# Side-chain changes in a nanobody designed against ribosomal protein uS4

The target was uS4, a small ribosomal subunit protein from the Parcubacteria group, possibly represented here by a single domain. The site was largely helical, with aromatic and aliphatic side chains lying among charged ones.

Target sequence: MKIGPKYKIARRLKAPIFEKTQTQKYSLREERKNKKRSFNKPKTDFGTQLNEKQKARMFYCVTEKQFAKYVNQALSKKTSSPTINLLKSLEHRLDNVVWRAGILPTHLAARQAVAHGHFLVNGKKVYVPSFSVKGGDKITVRQGSQGSKMFSELENKIIETKSPDWISWDTKTKELSVKDSSFIEKSDLLFDLGQVIEYYQR

Starting nanobody: QVQLQESGGGLVQAGGSLRLSCAASGSIFSDNVMGWYRQAPGKEREFVAAITSVDITFYADSVKGRFTISRDNAKNTVYLQMNSLKPEDTAVYYCAVIDEDGNEWLYWGQGTQVTVSS

The two are predicted to dock like this:
């Protein structure tokens, strides 16, 4: 997936959806620029829903085709709300899990590292970035890869990262552990999943 | 660079119909949101209709039930079928493209005039 100028995209969507837009320098720069703009007029339902969908999709670096599949799956499940189902599908991606753990600095780097076979799930190589990680799964870096520059300072990077509570590192076994998906909750999202669902329900 | 060419505008009596077409040049049409906007004299450009790469459609409330958007990916063309036209539909109609996978934002055509006489 090719992504255009990330600062321009984040500014237009008015959300710091890329890693380099989550710095203090960027935040201060955007506050200064926003003081010079008129405040927002109401947008159409189309414009609002498109923006929220783009924020979510670009945050996870998922193609529109795959994102639409997650939304359709979320809508077909009758046991939970579609917004919760969609969030779980996105958060459980192997590339997202290794990114949230701090192993790779960007979603794109995490996706590439999974595709190149650097990770094991429960002792087996997984080459699919969209692999759905489940509660109880153990994720490790393959032994032959641990000497590479990509994984230098691995344990320090993981310890220094403030990961969500449902992802933990075990220093004895050298494994990422994933808890049951019931621990994934909506909080402080950069995007409104309700508006995302409505985009696809038209 | 995407180039958009609208056609099908003209003069029509109230209650009549027109079909607008917009041909897109380039190979990215099938992955894009295609849309129609309009601008009446002295007014801001406003949303009319959109169709996604997976054929989900959106309509402004003012045109819902009267207008139908469709696309033909083989011809790289989007259509706007406008029925039961009213004098307030008089505007320049612009085709627009949003590249969902390339993250490039709206491209605009030159516009086509639609005039609905009472």
């Amino acid at each position: 997936m090719k992504i255009g100028p990330k600062y321009k995209i984040a500014r237009r969507l008015k959300a710091p959806i890329f890693e380099k837009t989550q710095t203090q320098k960027y935040s201060l720069r955007e506050e200064r620029k926003n003081k010079k703009r008129s405040f927002n007029k109401p947008k159409t339902d189309f414009g609002t829903q498109l923006n929220e969908k783009q924020k979510a999709r670009m945050f996870y670096c998922v193609t529109e085709k795959q994102f639409a599949k997650y939304v359709n799956q979320a809508l077909s499940k009758k046991t939970s709300s579609p917004t919760i189902n969609l969030l779980k599908s996105l958060e459980h991606r192997l590339d997202n899990v290794v990114w949230r753990a701090g192993i790779l600095p960007t979603h794109l780097a995490a996706r590439q590292a999974v595709a190149h076979g650097h990770f094991l799930v429960n002792g087996k190589k997984v080459y699919v970035p969209s692999f759905s990680v489940k509660g109880g799964d153990k994720i490790t870096v393959r032994q032959g890869s641990q000497g590479s520059k990509m994984f230098s300072e691995l344990e320090n990077k993981i310890i220094e990262t403030k990961s969500p509570d449902w992802i933990s590192w075990d220093t004895k076994t050298k494994e990422l552990s994933v808890k049951d998906s019931s621990f994934i909750e909506k909080s402080d999202l950069l995007f409104d999943l309700g508006q995302v669902i409505e985009y696809y329900q038209r | 660079q995407v180039q958009l060419q609208e056609s099908g505008g003209g003069l029509v009596q109230a209650g009549g119909s027109l079909r607008l077409s917009c041909a897109a040049s380039g190979s990215i049409f099938s992955d894009n949101v295609m849309g129609w906007y309009r601008q009446a004299p002295g007014k801001e450009r406003e949303f009319v209709a959109a169709i996604t790469s997976v054929d989900i459609t959106f309509y402004a409330d003012s045109v819902k039930g009267r207008f139908t958007i469709s696309r033909d990916n083989a011809k790289n063309t989007v259509y706007l079928q406008m029925n039961s036209l009213k004098p307030e539909d008089t505007a320049v109609y612009y085709c627009a493209v949003i590249d969902e996978d390339g993250n490039e934002w709206l491209y605009w055509g030159q516009g086509t005039q639609v005039t609905v006489s009472s």

Nanobody residues are numbered sequentially along the chain. All structures and effects came from comparing computed models of the complex, and none was measured. Each candidate was judged against the best design so far, the parent sequence. Initially, the nanobody's framework and CDRs gathered around target Phe46, CDR2 lay against target Tyr199, Tyr200 and Arg202, and CDR3 formed salt bridges with target Lys53 and Arg57.

## 1. Phe58→Ile

Phe58→Ile, in CDR2, was predicted to destabilize the complex severely. The phenylalanine had lain against target Phe46, Tyr199 and Arg202, whereas isoleucine yielded no reliable binding geometry. A smaller, branched side chain probably could not replace the flat ring.

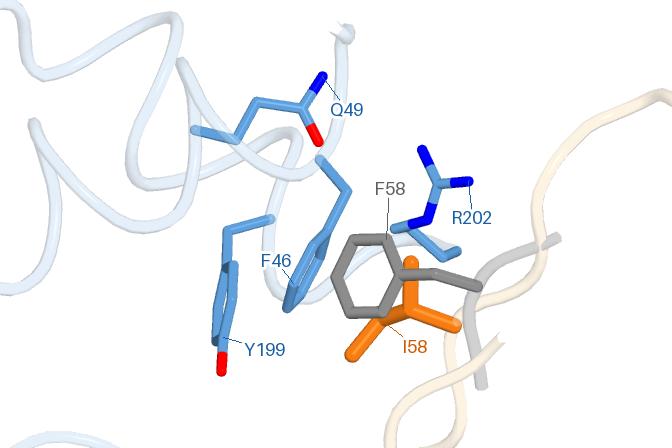
Phe58→Ile near target Phe46, Tyr199 and Arg202, with the old side chain gray, the new one orange and target residues blue. In every panel, a dashed line is a polar contact in that particular model; a bond that most other predictions lack is treated as absent in the text.

## 2. Val54→Leu

Val54→Leu, also in CDR2, gave a better predicted binder. Valine had made no consistent contact, and the longer leucine just grazed target Ala68. Extra reach may have helped, though so faint a contact explains little. This candidate became the parent sequence.

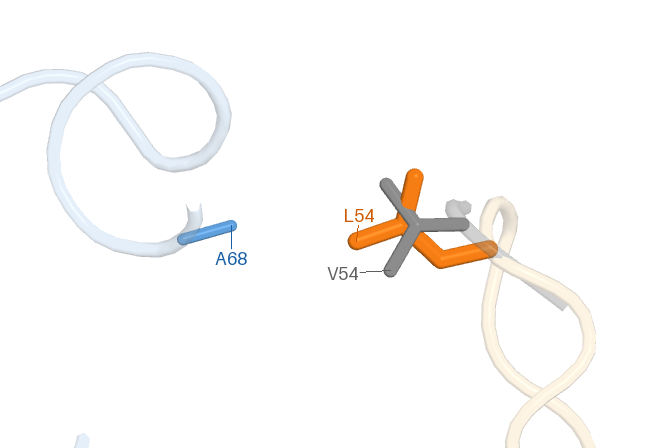
Val54→Leu beside target Ala68.

## 3. Asp31→Ser and Ile98→Glu

Asp31→Ser in CDR1 with Ile98→Glu in CDR3 performed much like the parent sequence in silico and was not kept. Ser31 largely withdrew from target Glu64, while Glu98 traded packing against target Phe46 and Leu50 for a salt bridge with Arg12. The nanobody shifted and its Glu100 lost target Lys53, so gains and losses may have cancelled.

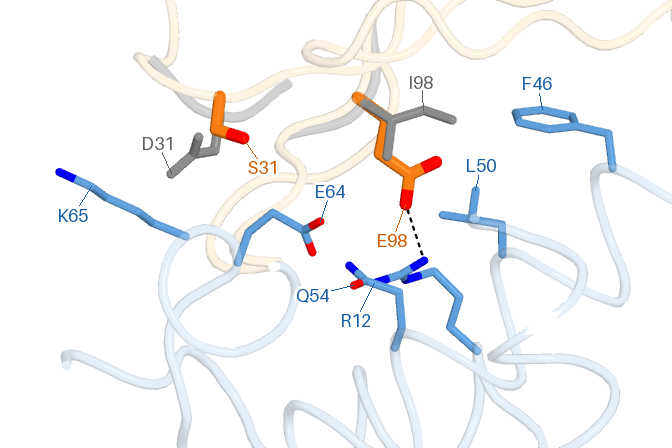
Asp31→Ser and Ile98→Glu with target Arg12, Phe46, Leu50 and Glu64.

## 4. Ile56→Pro and Asp101→Gln

Ile56→Pro in CDR2 with Asp101→Gln in CDR3 underperformed in silico. Proline preserved contact with target Tyr200 and Arg202. Glutamine only brushed the target, giving up aspartate's salt bridge to Arg57 and hydrogen bond to the Glu64 backbone. Either that uncompensated loss or proline's rigidity could have been responsible.

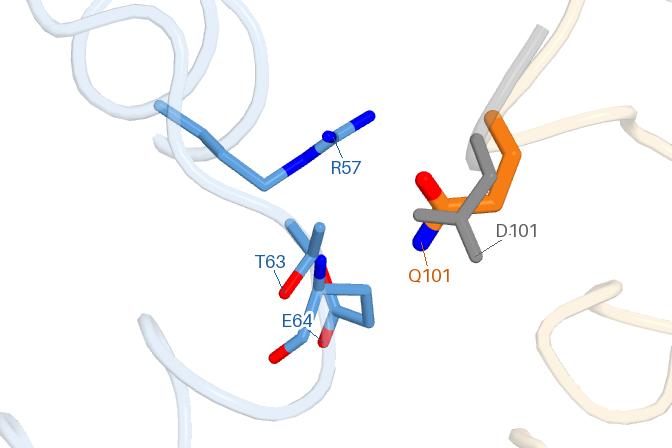
Asp101→Gln near target Arg57, Thr63 and Glu64.

## 5. Asp31→Tyr and Phe58→Leu

Combining Asp31→Tyr with Phe58→Leu produced a far poorer predicted binder. No dependable placement emerged, so the new contacts were unknown. Removal of the ring at position 58 was the likelier cause, given the isoleucine result, although a bulky tyrosine near target Glu64 may have contributed.

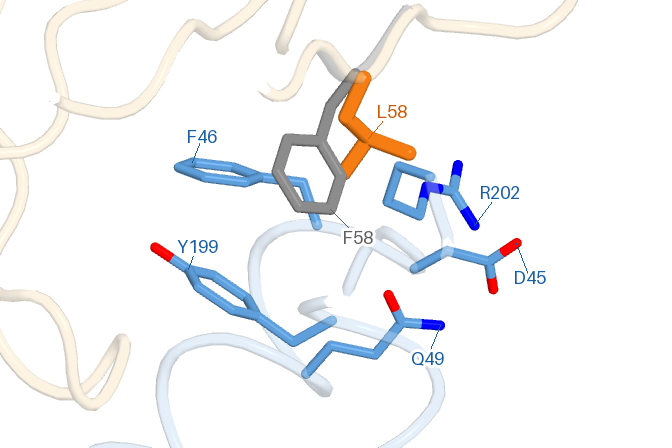
Phe58→Leu, overlaid on the parent pose, near target Phe46, Tyr199 and Arg202.

## 6. Phe58→Tyr

Phe58→Tyr underperformed by a wide margin in silico. Tyrosine kept the ring's partners and added a hydrogen bond to the backbone of target Tyr199, but the nanobody moved. The pocket apparently could not accommodate a hydroxyl without disturbing the wider fit.

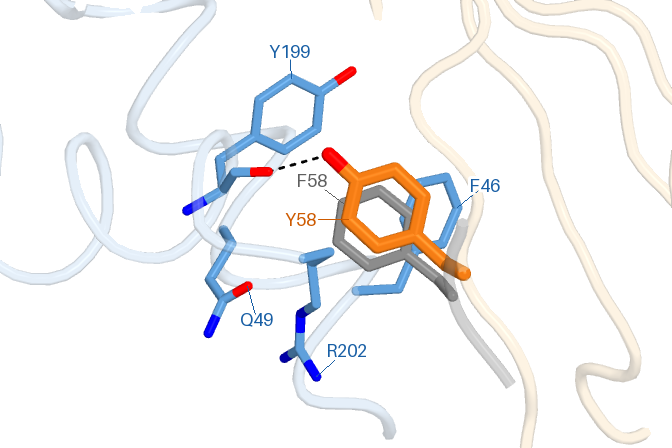
Phe58→Tyr among target Phe46, Gln49, Tyr199 and Arg202.

## 7. Ile98→Leu

Ile98→Leu left predicted stability essentially unchanged and was set aside. Leucine held target Leu50 but released Phe46. As the complex rearranged, nanobody Trp105 came to rest on Phe46, plausibly making up the difference.

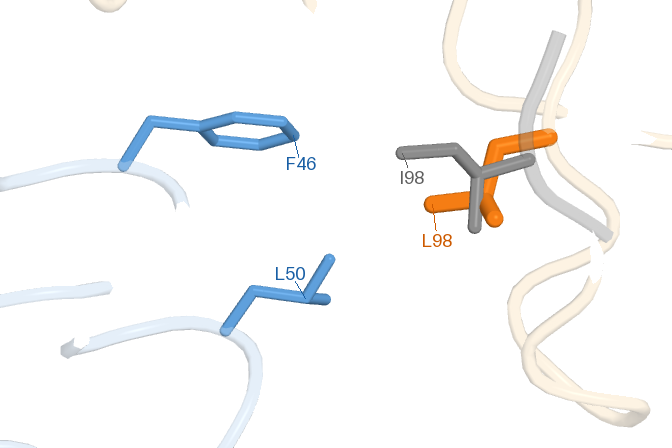
Ile98→Leu beside target Phe46 and Leu50.

## 8. Phe29→Ile and Thr57→Arg

Phe29→Ile in CDR1 with Thr57→Arg in CDR2 made no appreciable difference in silico. Position 29 had no lasting target contact with either residue, and position 57 only skimmed target Arg202. A shift separated nanobody Asp31 from target Glu64 at no evident cost. The parent sequence was retained.

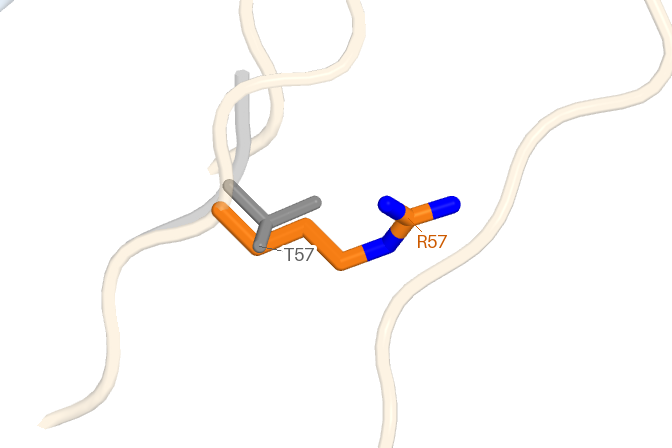
Thr57→Arg, with no target residue close enough to be drawn.

## 9. Thr52→Phe and Thr57→Asp

Together, the CDR2 changes Thr52→Phe and Thr57→Asp were predicted to destabilize the complex greatly. No credible docking remained. Thr52 had sat against target Tyr199, where a large ring may have been too crowded, but the more peripheral aspartate could not be excluded as a cause.

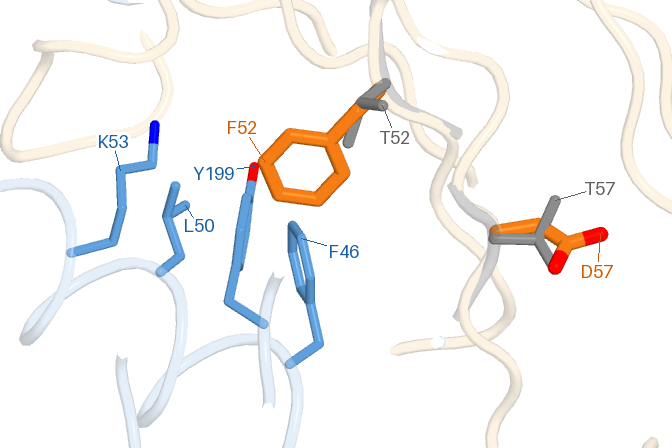
Thr52→Phe and Thr57→Asp, overlaid on the parent pose, near target Phe46, Lys53 and Tyr199.

## 10. Glu100→Arg

Glu100→Arg, in CDR3, made a poorer predicted binder. Arginine kept the backbone hydrogen bond to target Arg57 but lost the salt bridge to Lys53 and the hydrogen bond to Tyr199. The pose moved, and nanobody Asp101 lost its bonds to target Arg57 and Glu64. Positive charge probably suited this basic patch badly, even though glutamate had lain near the like-charged Glu64.

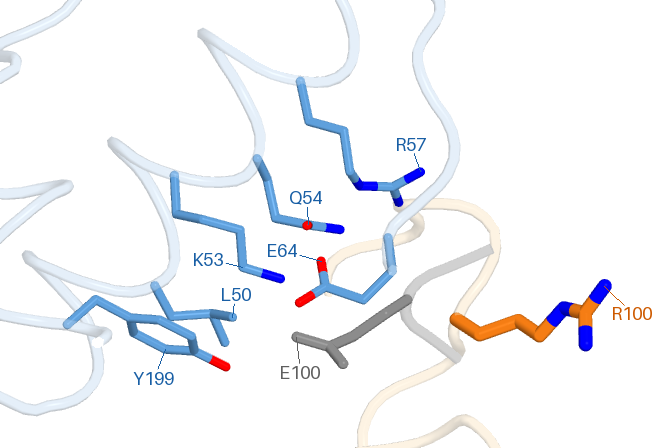
Glu100→Arg near target Lys53, Arg57, Glu64 and Tyr199.

## 11. Asp31→Leu and Asp101→Gly

With Asp31→Leu and Asp101→Gly, predicted binding stayed about level, and neither change was carried forward. Leu31 still touched target Glu64, while Gly101 offered Arg57 a backbone hydrogen bond in place of a salt bridge. In the altered pose, nanobody Leu54 reached target Tyr200 and nanobody Asn103 bonded to the target Gly4 backbone. The salt bridge thus seemed replaceable.

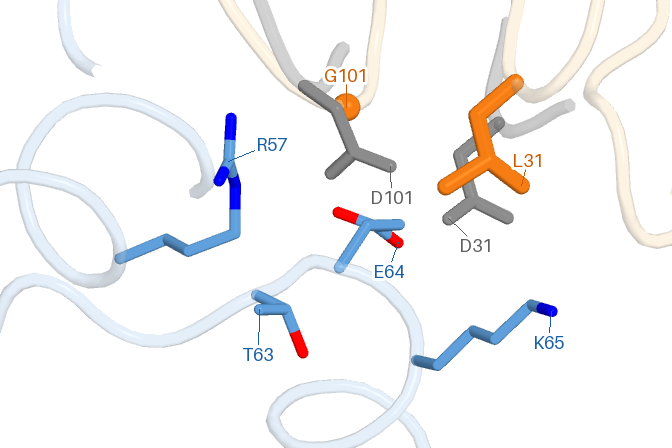
Asp31→Leu and Asp101→Gly with target Arg57, Glu64 and Lys65.

## 12. Ala50→Pro

The CDR2 change Ala50→Pro sharply underperformed in silico. Alanine's methyl group had touched target Phe46, and with proline the nanobody could not be placed reliably. Proline lacks a backbone amide hydrogen and may have distorted the strand supporting this contact.

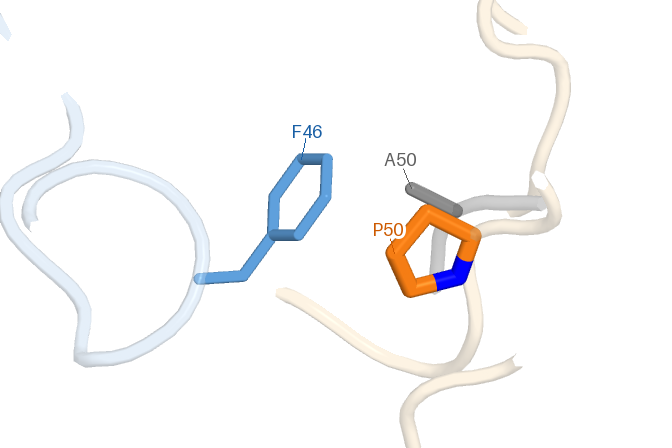
Ala50→Pro, overlaid near target Phe46.

## 13. Ile56→Leu and Asp99→Glu

Ile56→Leu with the CDR3 change Asp99→Glu was predicted to stabilize the complex. Leucine retained target Tyr200 and Arg202 and also reached Tyr199, whereas neither acid at position 99 engaged the target steadily. Broader aromatic packing was the likelier explanation, though it was not isolated. Both changes entered the parent sequence.

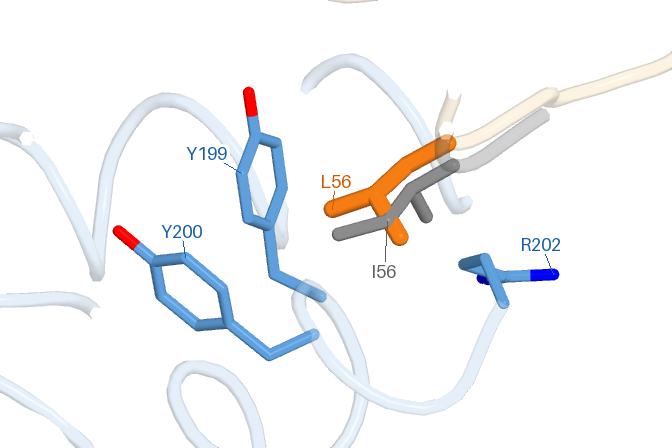
Ile56→Leu against target Tyr199, Tyr200 and Arg202.

## 14. Leu56→Val and Phe58→Tyr

A much poorer predicted binder resulted from Leu56→Val with Phe58→Tyr. The shorter valine lost both target tyrosines, keeping only Arg202. Tyr58 hydrogen-bonded to target Gln49 and the Tyr199 backbone, and nanobody Glu104 paired with target Arg57, yet these additions did not compensate. Tyr58 had fared similarly alone, so valine's share was uncertain.

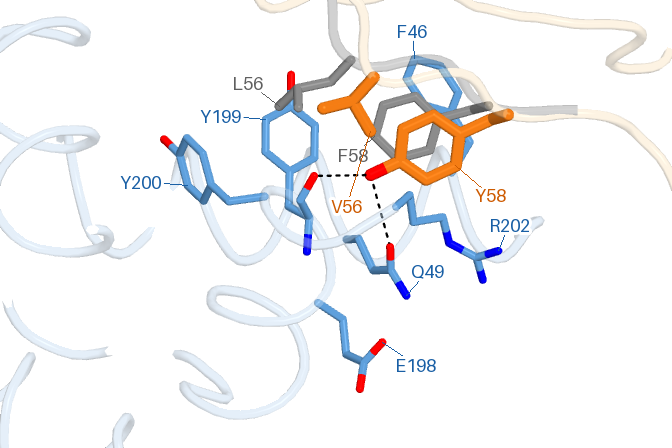
Leu56→Val and Phe58→Tyr with target Gln49, Tyr199, Tyr200 and Arg202.

## 15. Val33→Ile and Asp101→Leu

Val33→Ile in CDR1 with Asp101→Leu outperformed the parent sequence in silico, and both were kept. Ile33 added target Leu50 to its contact with Phe46, while Leu101 exchanged the Arg57 salt bridge for packing against target Met58. As the nanobody resettled, its Glu100 left target Lys53 and Glu64 to pair with Arg57. Its Gly102 and Asn103 formed hydrogen bonds with target Gln54 and the Arg12 backbone, respectively. Added nonpolar contact with Arg57 still paired could explain the gain, but neither change was tested alone.

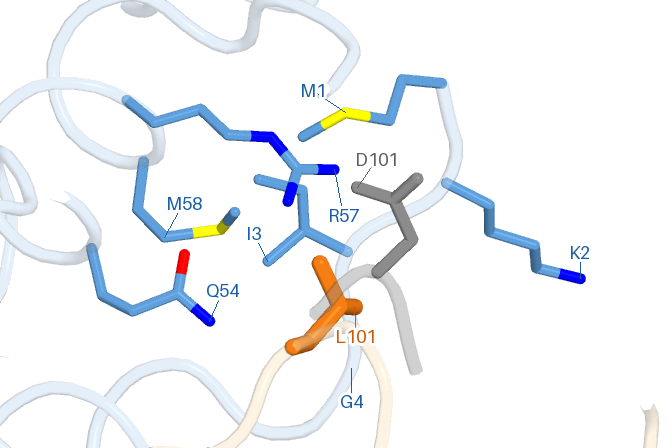
Asp101→Leu near target Gln54, Arg57 and Met58.

## What the predictions favored

The best design carried Val33→Ile, Val54→Leu, Ile56→Leu, Asp99→Glu and Asp101→Leu. It was a far better predicted binder than the start, with a confidently modelled interface.

Final nanobody: QVQLQESGGGLVQAGGSLRLSCAASGSIFSDNIMGWYRQAPGKEREFVAAITSLDLTFYADSVKGRFTISRDNAKNTVYLQMNSLKPEDTAVYYCAVIEELGNEWLYWGQGTQVTVSS

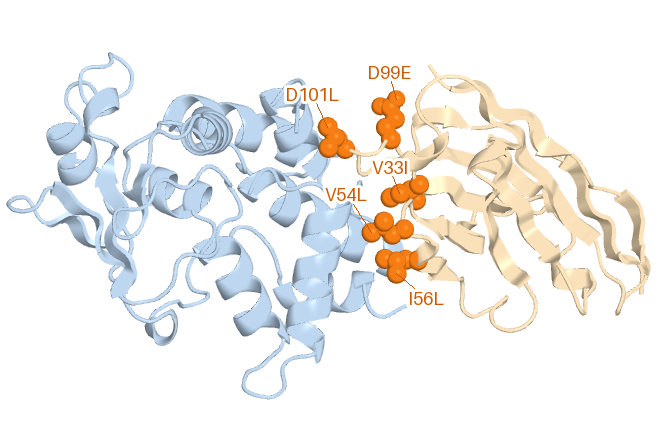
The final complex, with the target pale blue, the nanobody pale orange and changed side chains as orange spheres.

The predictions favored a nonpolar enclosure for target Phe46, built from nanobody Ile33, Phe47, Ala50, Phe58, Ile98 and Trp105. Position 58 was especially demanding, accepting none of the alternatives tried for phenylalanine. The best design placed a small threonine at 52 and a leucine at 56 against target Tyr199, with further leucines at 54 and 101 meeting target Glu64 and Met58. An acid at 100 suited the target's basic patch, while positions 29, 31 and 98 appeared more tolerant.

The models argued against an aliphatic or hydroxyl-bearing residue at 58, proline at 50, positive charge at 100 and, less certainly, bulk at 52. Extra hydrogen bonds did not make up for altering the aromatic core.